# Shaping a minibinder against AbgR

A tyrosine on a strand near the end of the target chain marks the site used here. The target is AbgR, an HTH-type transcriptional regulator from Budvicia aquatica, and the sequence may cover only part of it. All structures and binding effects below are computed and would need confirming by experiment.

Target sequence: MTIVELRQIYYVIEVAKWNSFTKAAEVINITQPSLSQQISKLEKKYNIKIFDRTTRFVVPTDLGERFIEDAKLLINAVEGFNNKVMTRQHQINGTFRIGVERVIGYLNLYSLISAFQEKFPDVVITIIEGDTKNLILDMVNGVIDAAIYTNQ

Starting 63-residue minibinder: SSNGTLFLVRVPPDDDDDDDDDDDDDIRLLVRARNEEQALEIVRGLYSDDDIDVVAYLRFRDA

The predicted pose of the binder on its target:
Amino acid sequence: MTIVELRQIYYVIEVAKWNSFTKAAEVINITQPSLSQQISKLEKKYNIKIFDRTTRFVVPTDLGERFIEDAKLLINAVEGFNNKVMTRQHQINGTFRIGVERVIGYLNLYSLISAFQEKFPDVVITIIEGDTKNLILDMVNGVIDAAIYTNQ
Amino acid sequence: SSNGTLFLVRVPPDDDDDDDDDDDDDIRLLVRARNEEQALEIVRGLYSDDDIDVVAYLRFRDA
């Protein structure tokens, strides 16, 4: 089984988010050469190219896009593990991941986040949007901790 | 269990429409929690409504 380092997975996600090694390195607080080296090491381990670096802009390859989608699921599962460890004693701590159906408006969501953070100030809230079916699957698979939807 | 129990919680519609049948606009939450008390604590962190009900729960067995 190939052993993957979680920091390398996180780095790939950040480069994809910003489409830039330089910007991602700033956000992560490491040097750009170090970031590039870690991603190249990961690419060599799997014998794939995740990013196309032959152009002026950094973009994922076709295999890279699939890799990034799977990488996001992996990181969410790791955060789910951390949250389970932190909440075992009737306290809501760490990262709390909330899936919200798209039809619920963003303005209502800001009010909900504000109220929740007042009650649980030590919690980092992460929001995803999705269809009800996908949100329920994400709940079952431990990707999110709560799902909010309407009974349509 | 390590995956916890999933609690289905209903937040009823505004008081202005309380006389109607079950409304398609009900807010539903599916929340992972150790028990009903924690599930209600989580939902009351999101919605400050006294009429919040746990409607069902699903317990998953570790495979």

The binder's second strand pairs with the target strand ending in that tyrosine, Y149, while its helix lies against target I92, F96, L112, F116 and F120. Each step makes substitutions in the parent, the best design so far. Substituted residues always belong to the binder.

## Step 1: R28F, E41Y, A56S

Strand residue R28 pairs with the backbone of target Y149 and lies against Y149 and N151. Helix residue E41 touches target F120, and A56 is off the interface. With these substitutions, predicted binding appears enhanced, and the variant becomes the parent.

F28 keeps the arginine's contacts, while Y41 spreads across target M86, H90, I92, K119 and F120. Binder Q38 gains a hydrogen bond to the target H90 backbone, and D26 loses its bond to N151. An aromatic ring plausibly suits this largely nonpolar patch better than a carboxylate, although its contribution is not isolated.

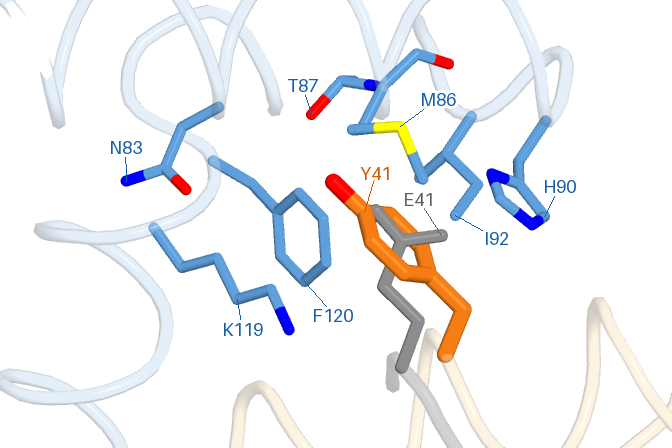
E41Y beside target M86, H90, I92, K119 and F120, with the old side chain gray, the new one orange and the target blue. Dashes in these pictures mark polar contacts in a single prediction; the text goes by what most predictions agree on, which may be fewer bonds.

## Step 2: F28W, R32F, R44G

F28 rests on target Y149 and N151. On the same strand, R32 hydrogen-bonds to the backbone of target M139, I144 and D145, while helix residue R44 grazes K119. Predicted affinity falls sharply, and the parent stays.

The variant has no reliable placement. Phenylalanine cannot replace arginine's side-chain hydrogen bonds, tryptophan adds bulk and glycine may loosen the helix, so any could contribute.

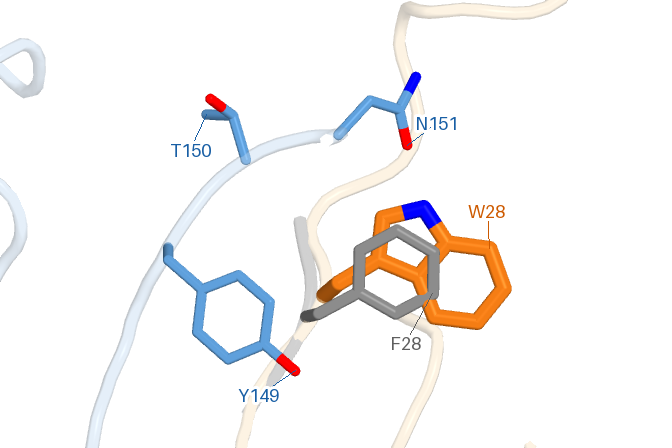
F28W, overlaid on the parent's pose, near target Y149, T150 and N151.

## Step 3: L6P, E37D, R44E

L6, on the first strand, brushes target M139, and helix residues E37 and R44 brush H90 and K119. The variant is predicted to be a worse binder and is dropped.

P6 sits against M139, D37 still skims H90, and E44 forms a salt bridge with K119, but binder R32 loses its bond to I144. Proline lacks a backbone NH and may disturb the strand, outweighing the new charge pair.

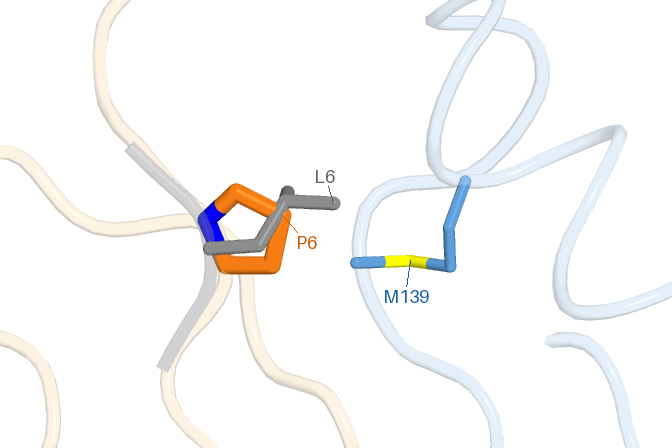
L6P next to target M139.

## Step 4: E37H, G45T

E37 lightly touches target H90, and helix residue G45 makes a backbone hydrogen bond with target F116. With both replaced, the modelled complex is weaker, so the parent is kept.

H37 remains peripheral. T45 contacts target A115, F116 and K119 but lacks the backbone bond, while binder Y41 loses I92 and Y47 loses L112. A branched side chain probably pushes the helix away where glycine allows a close approach.

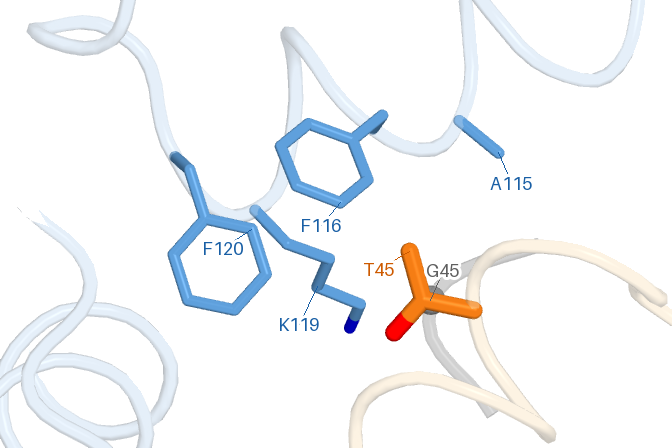
G45T among target A115, F116, K119 and F120.

## Step 5: L29V, A63Q

Strand residue L29 lies against target I148, and terminal A63 makes no lasting contact. In the presence of these substitutions, computed binding appears enhanced, and both are carried forward.

V29 retains I148, and Q63 stays free. Binder V31 now meets target A146, L46 reaches I148, and Y41 gains a backbone hydrogen bond to K119. Valine favors strands, and its smaller size may let its neighbors settle closer.

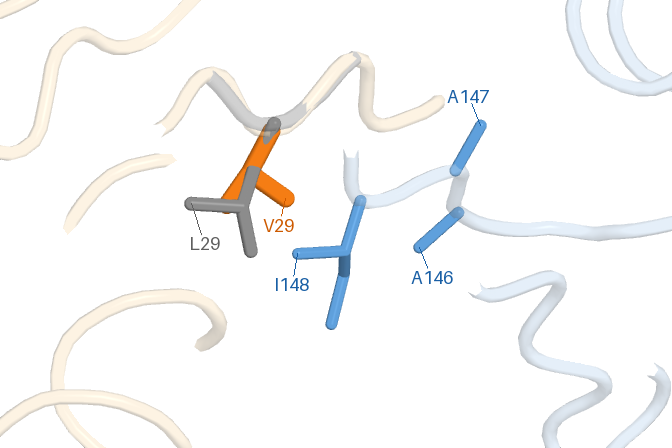
L29V beside target A146, A147 and I148.

## Step 6: L6Q, I27R, F28Y

L6 touches target M139, strand residue I27 touches I104, and F28 covers Y149 and N151. Expected affinity falls steeply, leaving the parent in place.

No dependable pose emerges. Putting polar or charged groups against methionine and isoleucine is a plausible cost, but the added hydroxyl at 28 cannot be excluded.

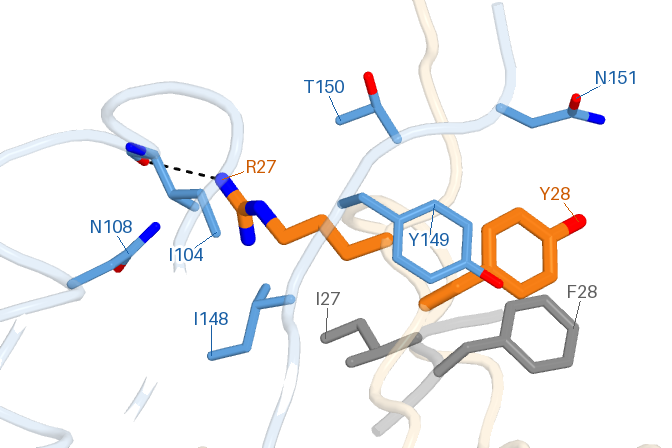
F28Y and I27R near target I104, I148, Y149 and N151.

## Step 7: L8F, R32M

L8, on the first strand, grazes target Y149. R32 bonds to the target backbone at M139 and I144 and forms a salt bridge with D145, though it also lies near the like-charged R97. The variant is a much worse binder in the prediction and is discarded.

Its position on the target is uncertain. Methionine removes the possible repulsion, but also the salt bridge and side-chain hydrogen bonds, which probably matter more. F8 could also crowd the sheet.

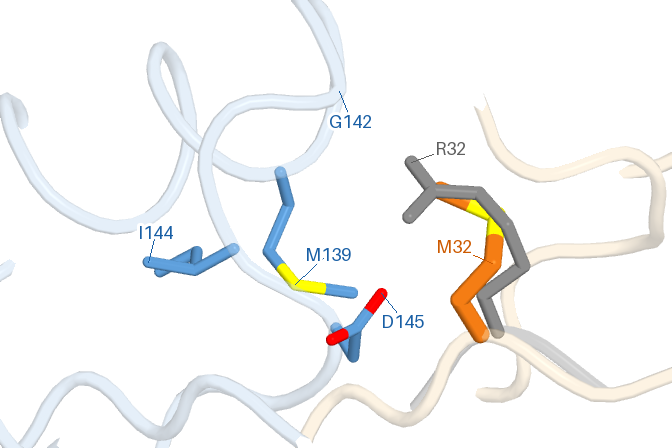
R32M, overlaid on the parent's pose, near target M139, G142, I144 and D145.

## Step 8: F28Y, R32Q, Q38K

F28 lies on target Y149, R32 engages M139, I144 and D145, and helix residue Q38 bonds to the H90 backbone. Once these are replaced, the predicted complex is far weaker, and the parent stands.

The variant cannot be placed with confidence. Glutamine can donate hydrogen bonds but lacks arginine's reach and charge. This again suggests a need for R32, although F28Y also recurs from step 6.

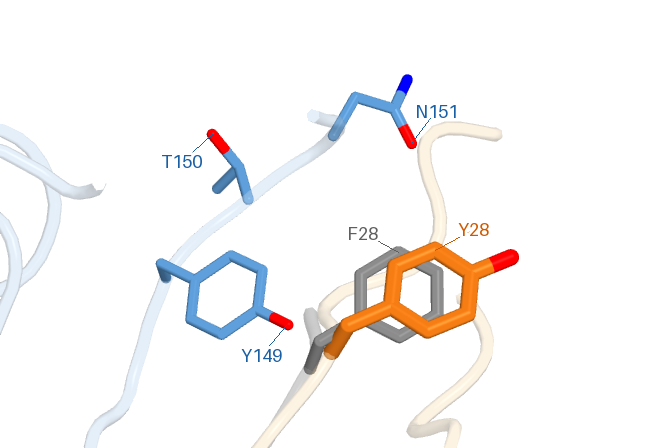
F28Y, overlaid on the parent's pose, beside target Y149, T150 and N151.

## Step 9: Y41R, G45A, Y47K

Y41 covers the target patch around M86, I92 and F120, G45 bonds to F116, and loop residue Y47 contacts L112 and I148. With these substitutions, modelled binding appears greatly diminished, and none is kept.

R41 only skims target N83 and F120, and K47 leaves the surface. A45 keeps the backbone bond and touches F116, K119 and F120. Binder R32, R34 and E37 also lose contacts. Trading both tyrosines for cations likely gives up valuable nonpolar burial.

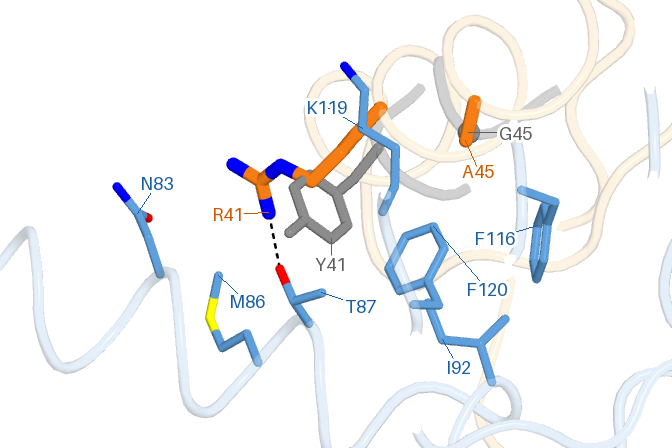
Y41R and G45A near target M86, I92, F116, K119 and F120.

## Step 10: N3R, L30V, E37D

N3 is off the interface, strand residue L30 touches target M139 and pairs with A147, and E37 rests on H90. Predicted affinity stays about level, so the parent is retained.

R3 stays free, V30 keeps leucine's contacts and adds Y149, and D37 merely brushes H90. Position 30 seems to accept either aliphatic residue, and E37D now looks an unlikely cause of the loss in step 3.

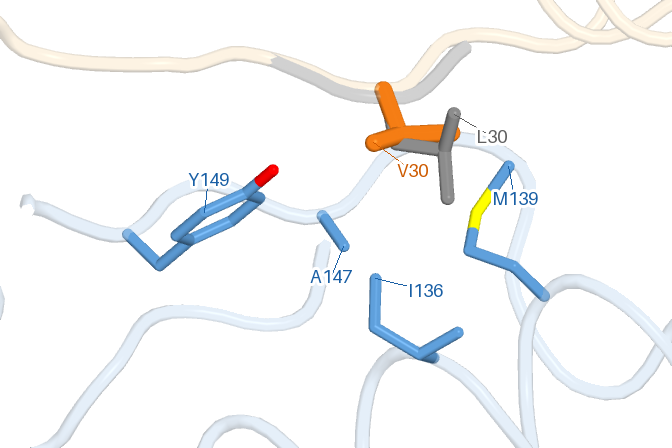
L30V among target I136, M139, A147 and Y149.

## Step 11: D26N, R34Q

Both sit in loops: D26 skims target Y149, T150 and N151, while R34 bonds to the H90 backbone and touches Q91. The variant is expected to bind about as well as the parent, which stays.

N26 behaves like the aspartate, and Q34 loses the arginine's contacts. Those contacts apparently add little, perhaps because water competes for them.

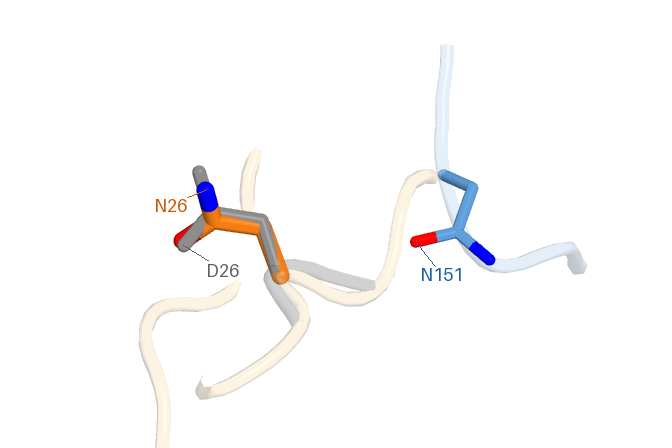
D26N beside target N151.

## Step 12: L6G, I42F

L6 contacts target M139, and helix residue I42 sits against I92 and F96. When the pair is introduced, the computed complex is essentially no different, and the parent is unchanged.

G6 leaves M139, which binder F60 takes up. F42 trades I92 for I98, F116 and A146 while keeping F96. Binder R32 and R34 lose hydrogen bonds, and L46 loses I148. The hydrophobic pocket seems to admit a ring, with gains and losses possibly cancelling.

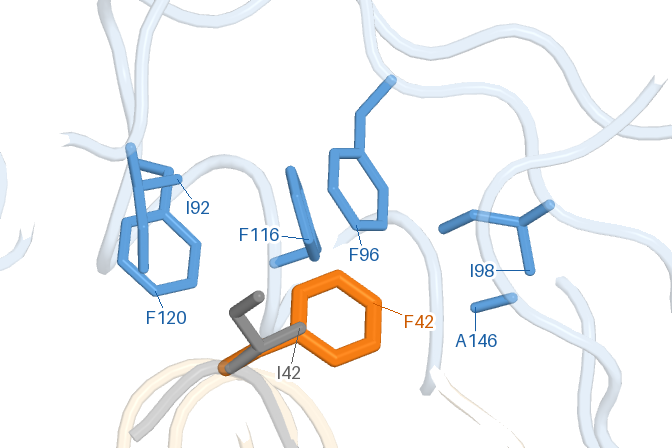
I42F among target I92, F96, I98, F116, F120 and A146.

## Step 13: F28V, Y47Q

F28 lies against target Y149 and N151, and Y47 against L112 and I148. In the presence of these substitutions, predicted binding appears strongly diminished, so both are rejected.

V28 preserves the backbone pairing and the same neighbors, whereas Q47 disengages. Binder R32, R34 and Y41 lose hydrogen bonds too. As in step 9, uncovering L112 and I148 is a likely cost, though the smaller side chain at 28 may share the blame.

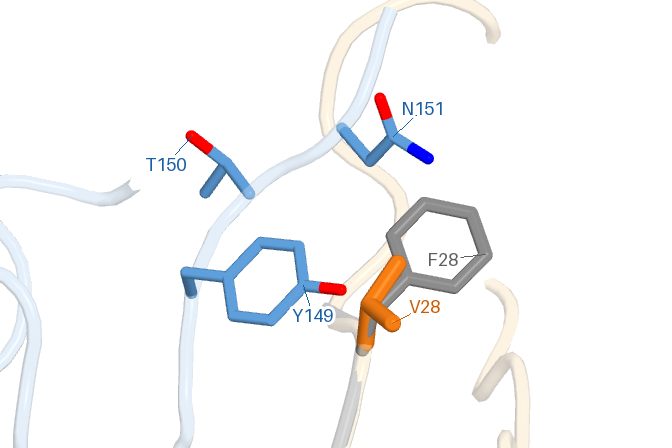
F28V beside target Y149, T150 and N151.

## Step 14: D14Q, D50S

Neither loop aspartate has a lasting contact with the target. For this variant, predicted affinity rises, and it becomes the parent.

Q14 and S50 also stay clear of the target, so contacts do not explain the gain. Removing negative charge from a very acidic binder might ease internal repulsion.

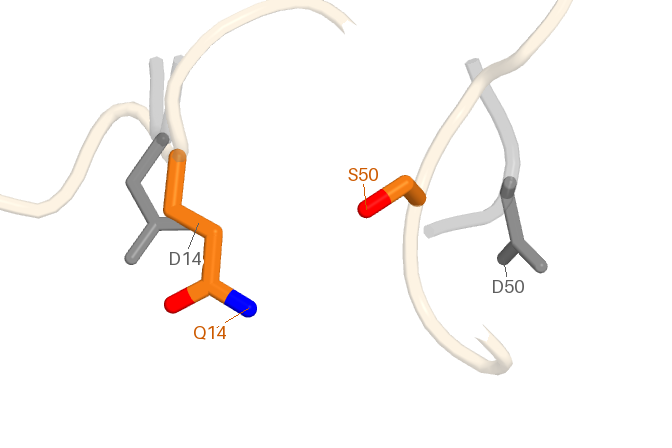
D14Q and D50S, with no target residue near enough to draw.

## Step 15: L6T, R44Y

L6 rests on target M139, and R44 grazes K119. The variant is modelled as a worse binder, and the parent is kept.

T6 only brushes M139, Y44 hardly engages K119, and binder L30 gains Y149. Reduced cover of M139 is an incomplete explanation, since G6 is tolerated in step 12, where F60 fills in. Losing R44 may matter, but its contacts do not show why.

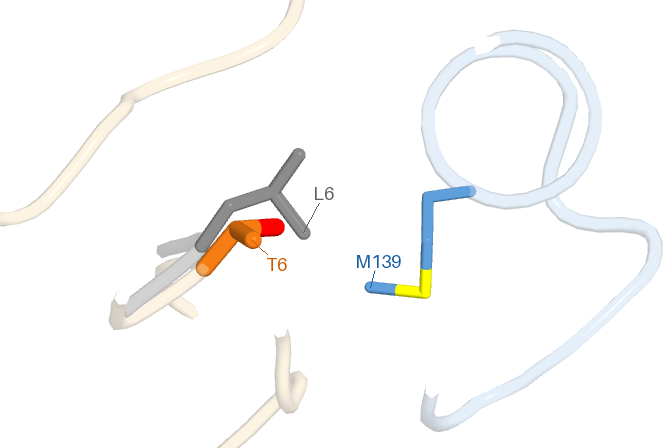
L6T next to target M139.

## Step 16: D26V, S48P, F60L

All three lie in loops. D26 skims target Y149, T150 and N151, while S48 and F60 make no persistent contact. With these substitutions, the predicted complex is tighter, and the variant takes over as parent.

V26 remains marginal, P48 settles against target A115, and L60 brushes V140, while binder L46 loses L112. Proline may stiffen the loop after the helix while adding nonpolar contact, and another acidic residue is gone, but these effects cannot be separated.

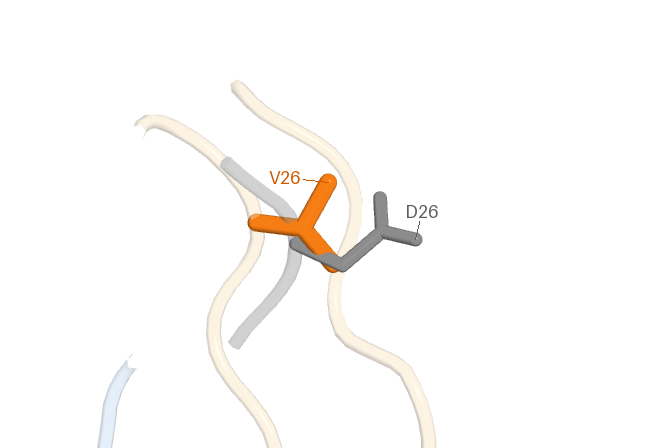
D26V, with no target residue close enough to show.

## Step 17: G4N, D62P

G4 and D62 lie in the terminal loops, off the interface. With both replaced, computed binding appears largely unaffected, and the parent stays.

Neither new residue engages the target, which fits tolerant chain ends. Removing an aspartate evidently does not always help.

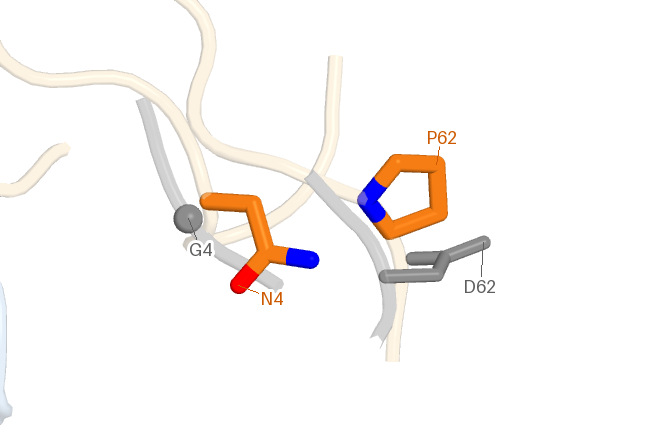
G4N and D62P, with no target residue within drawing range.

## What AbgR wants from a binder

The best design comes from step 16 and combines the substitutions of steps 1, 5, 14 and 16. It is predicted to bind far better than the start, with a confidently modelled interface.

Final sequence: SSNGTLFLVRVPPQDDDDDDDDDDDVIFVLVRARNEEQALYIVRGLYPDSDIDVVSYLRLRDQ

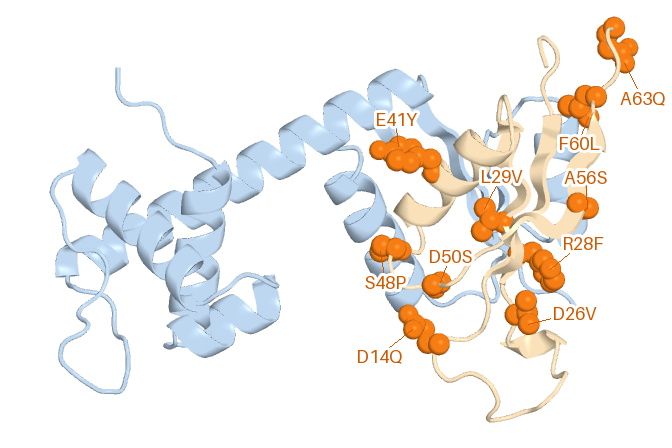
The final complex, with the target pale blue, the binder pale orange and side chains that differ from the start as orange spheres.

The predictions favor a binder strand that pairs its backbone with target D145, A147 and Y149 through positions 32, 30 and 28. Its side chains are phenylalanine at 28 and aliphatic residues at 29 to 31, facing target Y149, I148, M139 and A146. Arginine at 32 supplies hydrogen bonds to the target backbone around M139 and I144.

On the helix, they favor tyrosine at 41 over target M86, I92 and F120, a hydrophobic residue at 42 against F96, and glycine at 45 for a close approach to F116. Binder L46, Y47 and P48 continue the nonpolar cover over target I148, L112 and A115. Positions 26 and 34 and the chain ends look more permissive, and fewer loop aspartates sometimes help.

The changes to avoid are replacing R32 or F28, enlarging G45, and putting charged or small polar side chains in place of the tyrosines at 41 and 47. Each is inferred from combined substitutions. Extra contacts alone, even a salt bridge, do not ensure better predicted binding.